Designing a minibinder against an ImmA/IrrE family metallo-endopeptidase

The target is an ImmA/IrrE family metallo-endopeptidase from Eubacteriales.

Target sequence: MDVKKQVNKVARIFKSRDPFEIVQGLNVILVHYPLDGVRGFYQYFQRNNIIYLDERLSDSEQRFVLAHELGHMFLHKKANAIFMDTRTQLNGARYEREADLFAMELLLPDDLLSEYREMGYSIDQLSRVTGYSKRLIELKLN

Starting minibinder: SPTYDLKVSKEQIRAKIKELSAEGYTPIERFHEALEFAIDVAGPLNREELIYLIRLVLELVVEFVRSQ

Folding the sequences together gives this model.
């Protein structure tokens, strides 16, 4: 799966890398609610794409979580249909990694990353300035 | 917020959530199963009714979790 290629296609179609703007251009039901135990999740239900988002998260964290759930929507549509039919866990390590990578490719595109690299930022410094974990930064770099 | 007269009641949804909690489902699975139950009872819904039902089931699942 070429996640970067899919993200760049989505960004071109919607002329935005802001996940909230992308969702507004889609026929997606966005449900804000004070969730417990989860930050967000995606569901395909009754022919609707539905994204749930914990409204208590910071704006930046909501942006990341929404981008992650959009990753499931754009990349895992067939797997999500199977999940709804069988009620089995379909968000295994591979699917979660791809959704994280989708979010990182969307929110930290190559040109922005290049600006930080030209300034000589380490992975630790990138993590602090962007707010993303070192794991997420390393995922994008590799 | 608007409310809707749906064929499924809060009491029916709460009872289903309690039943599901006894069967070892994860919180997300309980929500999915409770929502499937609620739509089966309610029948066809338009988009606004569906959003209302989704929020209602979510509220009742969170309520149940918080009461434990």

All structures and binding effects described here are computed estimates that would need to be confirmed by experiment.

What does I39A, in the binder's second helix, do to the starting design? Predicted binding is far stronger. Isoleucine touches the target's F45 and Q46, while alanine reaches only F45. The contacts alone don't explain the gain, though isoleucine may fit awkwardly here. This candidate becomes the parent, the design on which further substitutions are made.

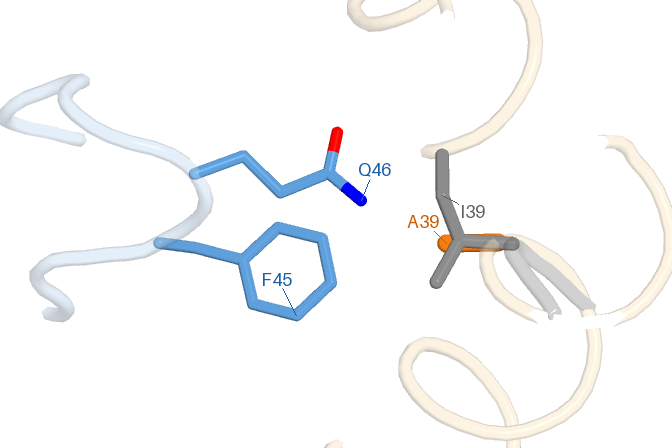
I39A beside target F45 and Q46, with the old side chain in gray, the new one in orange and target residues in blue. The close-ups each come from a single predicted structure, whose polar contacts are dashed; some don't hold up in repeat predictions, and the text doesn't count them.

How does L50W, in the third helix, compare with that parent? Computed binding goes down sharply. Leucine rests against the target's F45, but with tryptophan the complex cannot be modelled reliably. The double ring may be too large for the space, although there are no dependable contacts to confirm that. Leucine stays.

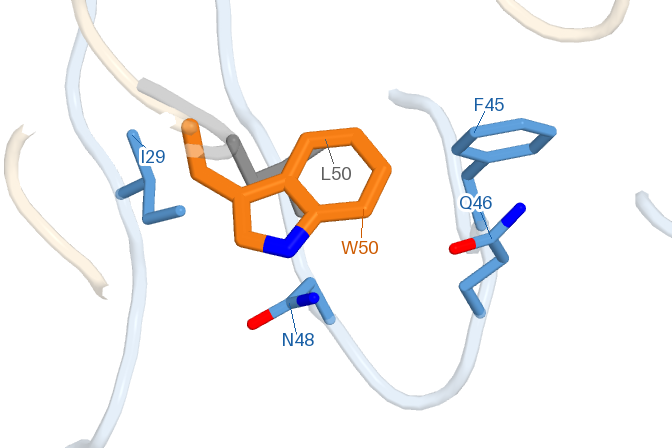
L50W with target I29, F45, Q46 and N48.

What about I51M, one position along? Predicted affinity decreases, and the parent keeps isoleucine. Both side chains lie against the target's I29, so no lost partner accounts for the result. One possibility is that a compact, branched side chain fits there more readily than flexible methionine.

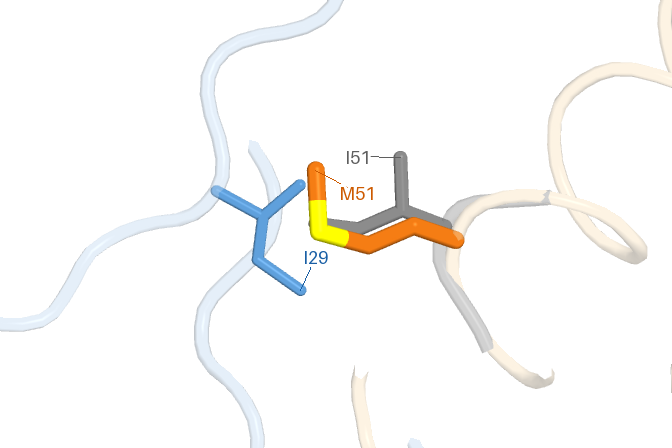
I51M next to target I29.

What happens with I54T, also in the third helix? The modelled interface deteriorates, so the substitution is dropped. Isoleucine touches the target's I50 and Y52, whereas threonine retains only Y52, and the binder's I28 also loses target V38. Threonine is shorter and more polar, and probably covers these hydrophobic strand residues less well.

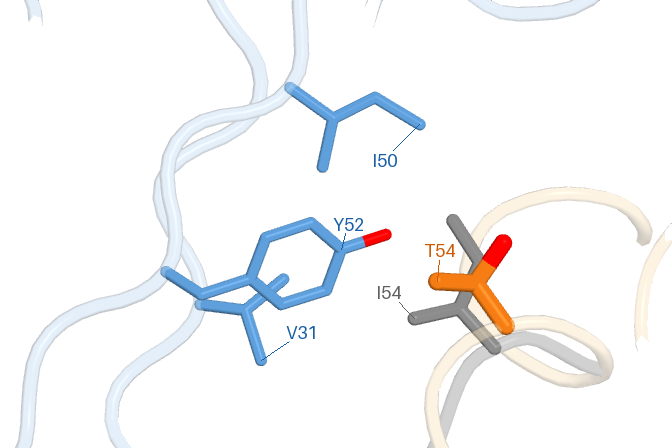
I54T with target V31, I50 and Y52.

How do E36A and A39Y fare together in the second helix? The predicted effect is positive, and both enter the parent. Binder position 36 only grazes the target's F45, whether as glutamate or alanine. Tyrosine at 39 keeps the F45 contact and adds target Q46. Either that added reach or the removal of a negative charge could help, and this candidate cannot separate them.

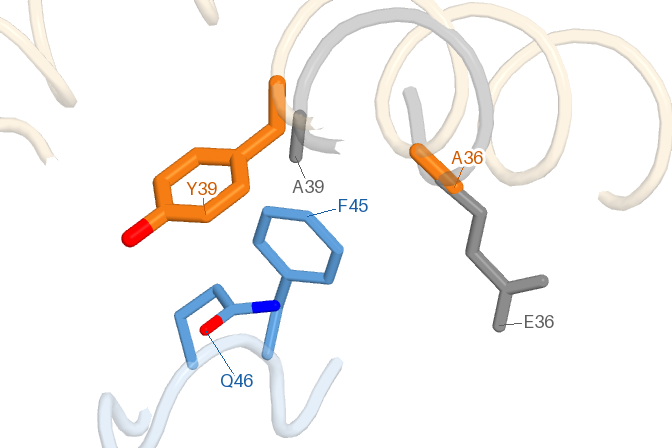
E36A and A39Y beside target F45 and Q46.

What does L58E do in the third helix? Predicted binding is much weaker, and leucine is retained. It nestles among the target's Y33, L35 and Y52, while glutamate touches Y33 and P34 instead. The binder's R55 also loses its hydrogen bond to the backbone of target H32, and binder V62 leaves target Y33. New contacts from binder I28 to target Y33 and binder L50 to target N48 do not compensate. The likely problem is a charge placed against a hydrophobic patch.

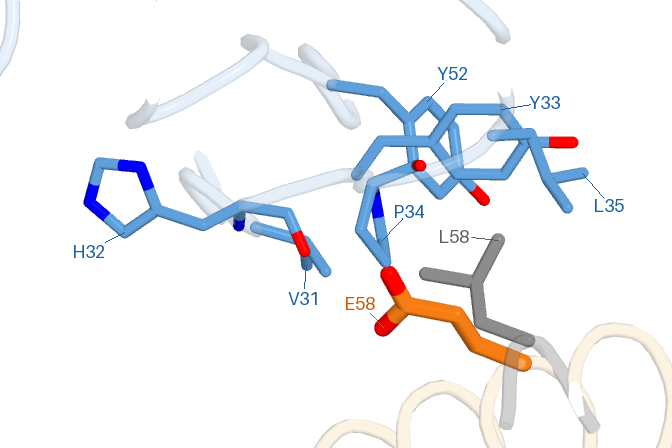
L58E among target V31, H32, Y33, P34, L35 and Y52.

Does I51V make a difference? Predicted affinity is about the same, so the parent stands. Valine meets the target's I29 just as isoleucine does. Both branch close to the backbone, unlike methionine, which suggests that shape matters more here than one extra carbon.

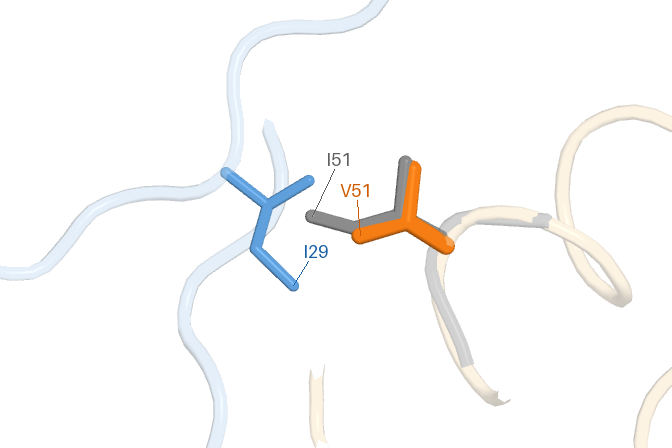
I51V next to target I29.

What comes of L35F in the binder's second helix? The modelled interface deteriorates badly, and the candidate is set aside. Phenylalanine touches the target's F45 as leucine does, but the binder's L50 loses its own contact with that ring. A bulkier side chain may disrupt the way the two leucines share it.

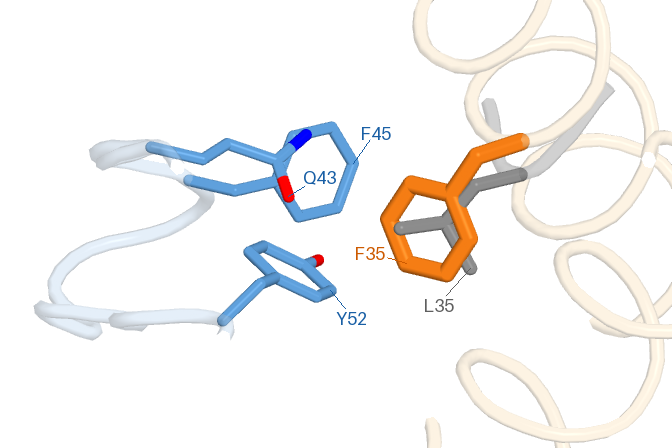
Binder L35F with target Q43, F45 and Y52.

And V65I, near the end of the third helix? Computed binding hardly moves, and valine stays. Neither side chain makes a lasting contact with the target, so the added carbon presumably has little to act on. The binder's I28 loses target V38 at no evident cost.

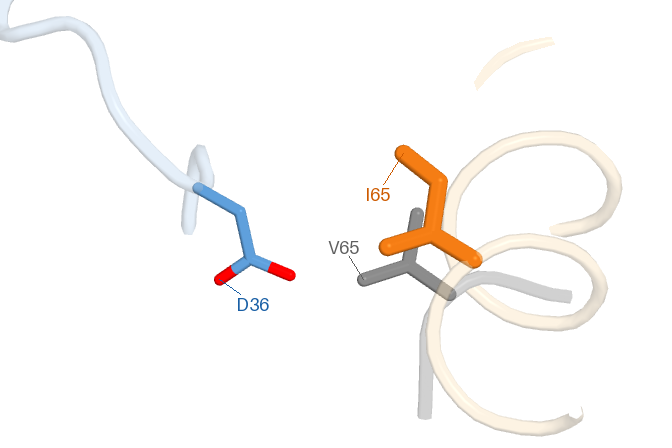
V65I with target D36.

How does the binder respond to L35W? The predicted effect is strongly negative, so leucine remains. Tryptophan still meets the target's F45, and binder A36 now settles against it too. Elsewhere, the binder's I28, R47 and L50 lose their packing against target F41, I29 and F45, respectively. Taken with phenylalanine, this suggests that an aromatic ring here displaces other parts of the interface.

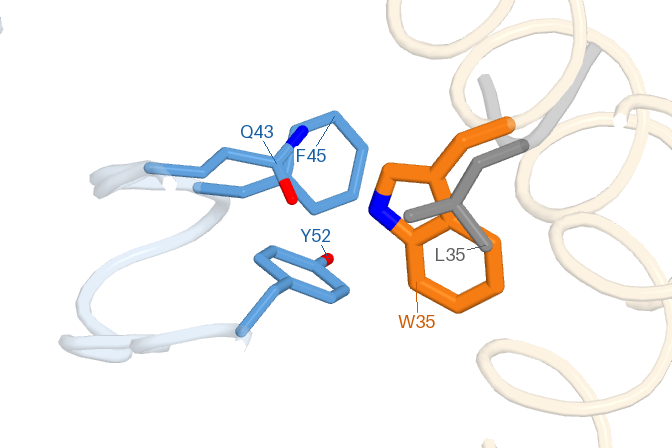
Binder L35W with target Q43, F45 and Y52.

What is the effect of I54A? Predicted binding is weaker, and the parent is unchanged. Where isoleucine spans the target's I50 and Y52, alanine merely brushes Y52. Binder L50 gains target N48, while binder I28 loses target F41. As with threonine, the shorter side chain seems to leave a hydrophobic space underfilled.

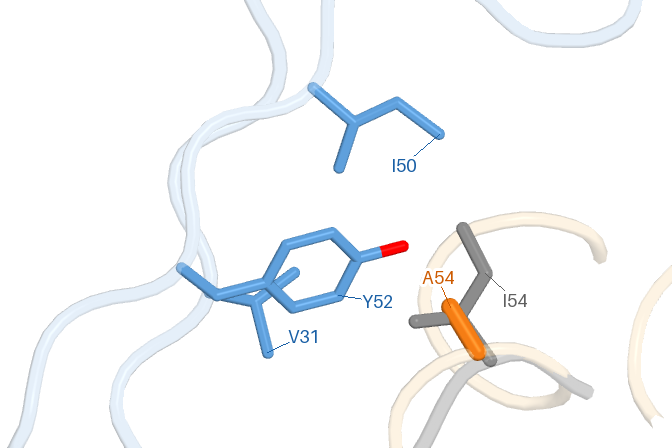
I54A with target V31, I50 and Y52.

Where does F31N, in the second helix, take the design? Predicted affinity increases, and this candidate becomes the parent. Phenylalanine lies against the target's F41 and Y52, whereas asparagine keeps F41 and forms a hydrogen bond with Y52. Tyrosine offers a hydroxyl as well as a ring, so a small amide may suit it well. The gain could also come from further away, since binder I54 now reaches target I29, and binder R66 touches target D36 and hydrogen bonds to the backbone of target P34.

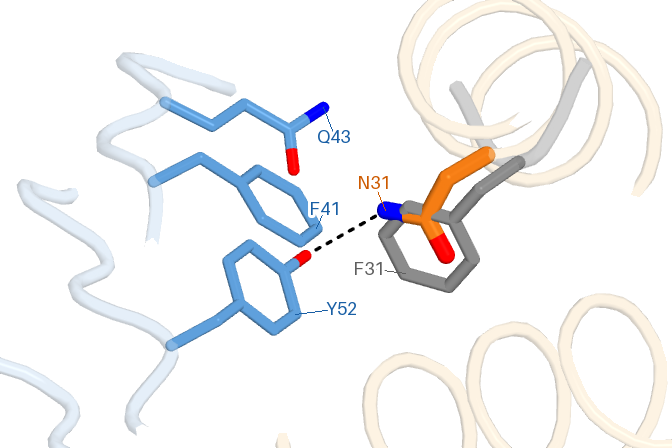
F31N with target F41, Q43 and Y52.

What if R55Y and L58I are combined in the third helix? The predicted effect is neutral, and neither is kept. In this parent, R55 rests on the target's V31. Tyrosine preserves that contact, adds target Y33 and hydrogen bonds to the backbone of target H32. Isoleucine at 58 keeps leucine's target partners, Y33, L35, F41 and Y52, and binder V62 gains target L35. The patch appears to accept another aliphatic residue, though the two substitutions could be offsetting each other.

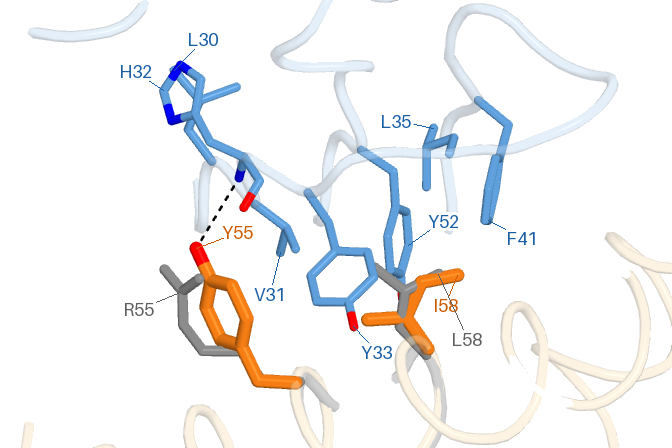
R55Y and L58I among target L30, V31, H32, Y33, L35, F41 and Y52.

How does Y39H compare with the parent? Computed binding stays about level, and tyrosine remains. Histidine touches the same target residues, F45 and Q46, so the smaller ring seems able to do a similar job.

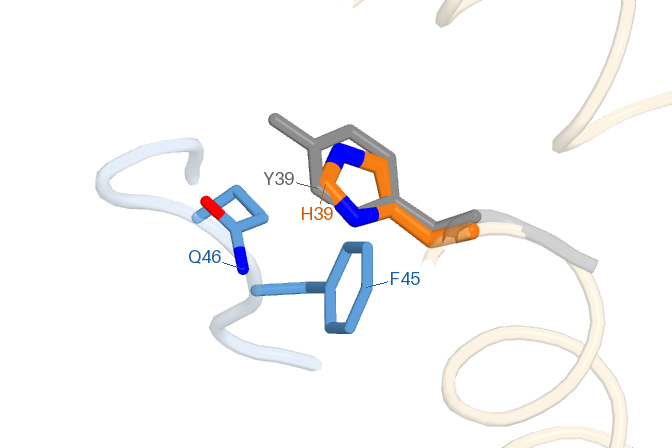
Y39H beside target F45 and Q46.

What do H32N in the binder's second helix and E59R in its third do together? Predicted affinity is essentially unchanged, and the pair is not carried forward. Histidine leans on the target's F41 and Q43, while asparagine gives up F41 and adds a hydrogen bond to Q43. Binder position 59 touches target Y33 with either charge, which hints that this contact relies on the side chain's carbon stem.

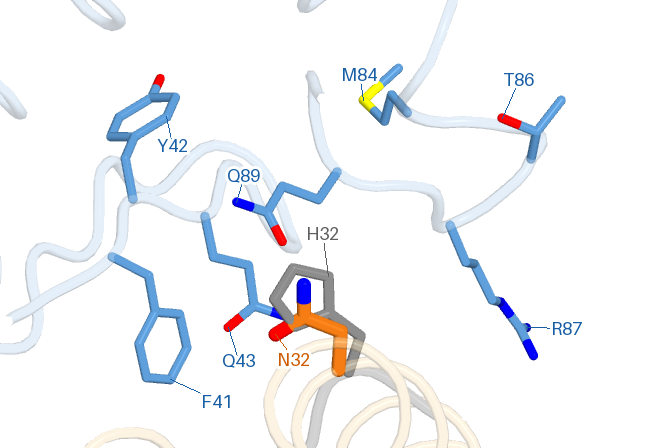
Binder H32N with target F41, Y42, Q43, M84, T86, R87 and Q89.

What follows from R66H, near the binder's C-terminus? Predicted binding is comparable, and arginine stays. Arginine forms a salt bridge with the target's D36 and a hydrogen bond to the backbone of target P34, but sits near the like charge of target R56. Histidine still touches D36 and hydrogen bonds to it, and binder H32 picks up target M84. Losing an attraction and a repulsion together may roughly balance out.

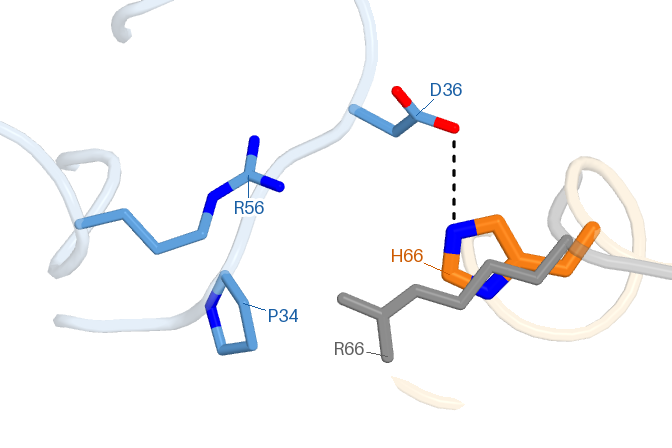
R66H with target P34, D36 and R56.

How does Y25E, in a binder loop, turn out? The modelled interface is about as good as before, and the parent keeps tyrosine. The ring lies against the target's R87, whereas glutamate finds no stable partner despite its complementary charge. This loop contact apparently contributes little.

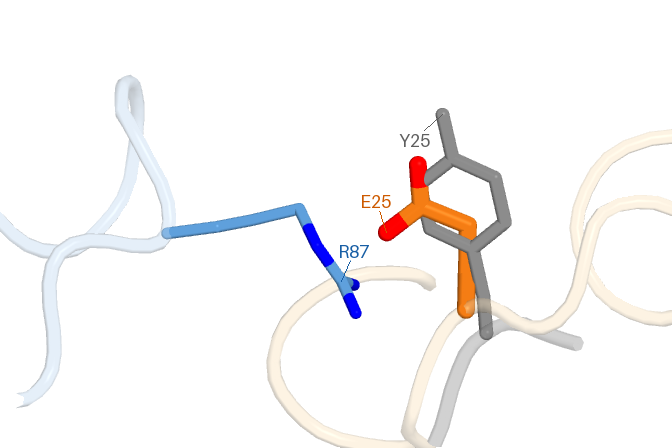
Y25E with target R87.

What is the result of pairing Y39A with I51V? Computed binding holds roughly steady, and neither is adopted. Alanine keeps the target's F45 and lets go of Q46, while valine preserves the contact with target I29. Since I51V alone is neutral in an earlier parent, tyrosine seems to offer little over alanine. That leaves room for E36A to explain the earlier paired gain, without establishing it.

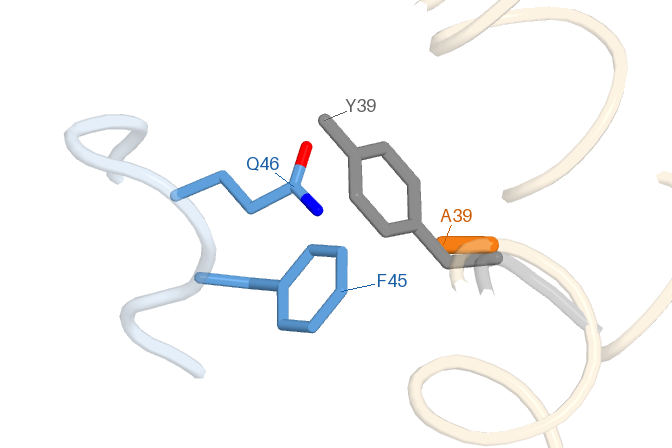
Y39A beside target F45 and Q46.

What does Y39T do? Predicted affinity is much the same, so the parent stays. Threonine touches the target's F45 but lacks tyrosine's contact with Q46, and binder L50 slips off F45. Reaching Q46 again looks optional. Threonine also branches like isoleucine, so branching alone is unlikely to explain the starting residue's poor showing.

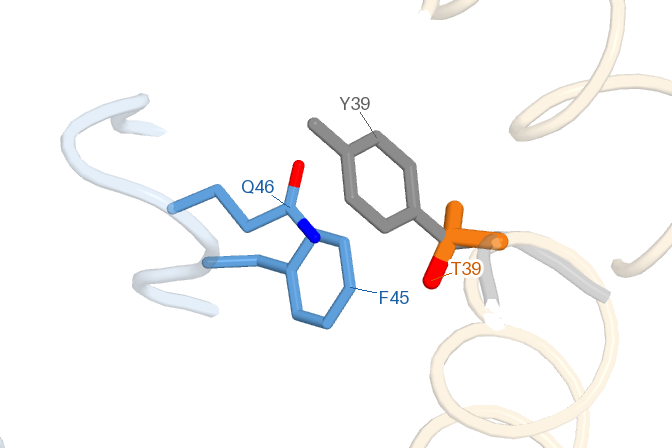
Y39T beside target F45 and Q46.

The best design overall is the parent established by F31N. It differs from the start by F31N, E36A and I39Y, its predicted binding is far stronger, and its interface is modelled with confidence.

Final sequence: SPTYDLKVSKEQIRAKIKELSAEGYTPIERNHEALAFAYDVAGPLNREELIYLIRLVLELVVEFVRSQ

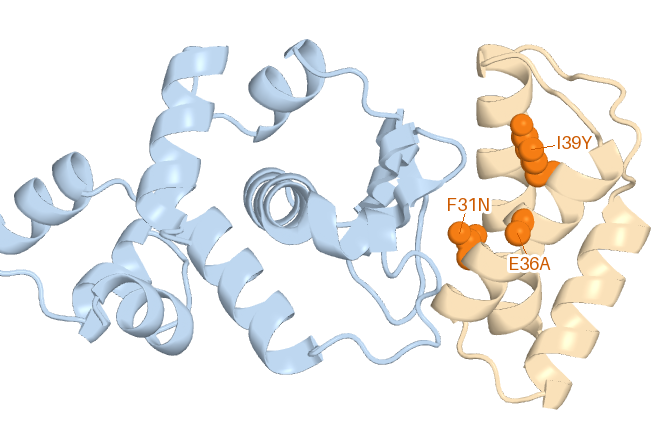
The whole final complex, with the target in pale blue, the binder in pale orange and side chains that differ from the start as orange spheres.

For this target, the predictions favor a core of medium-sized aliphatic side chains laid across its strands. The binder's L35 and L50 share target F45, binder I54 covers target I29, I50 and Y52, and binder L58 sits among target Y33, L35, F41 and Y52. Binder position 51 suits isoleucine or valine against target I29. Beside this core, asparagine is preferred to phenylalanine at binder position 31, where it can hydrogen bond to target Y52.

There is more freedom elsewhere on the binder. With alanine at 36, position 39 accepts tyrosine, histidine, threonine or alanine, and the substitutions tried at 25, 65 and 66 make little difference. The predictions argue against aromatic rings at 35, tryptophan at 50, methionine at 51, small residues at 54, glutamate at 58 and, at least in the starting context, isoleucine at 39.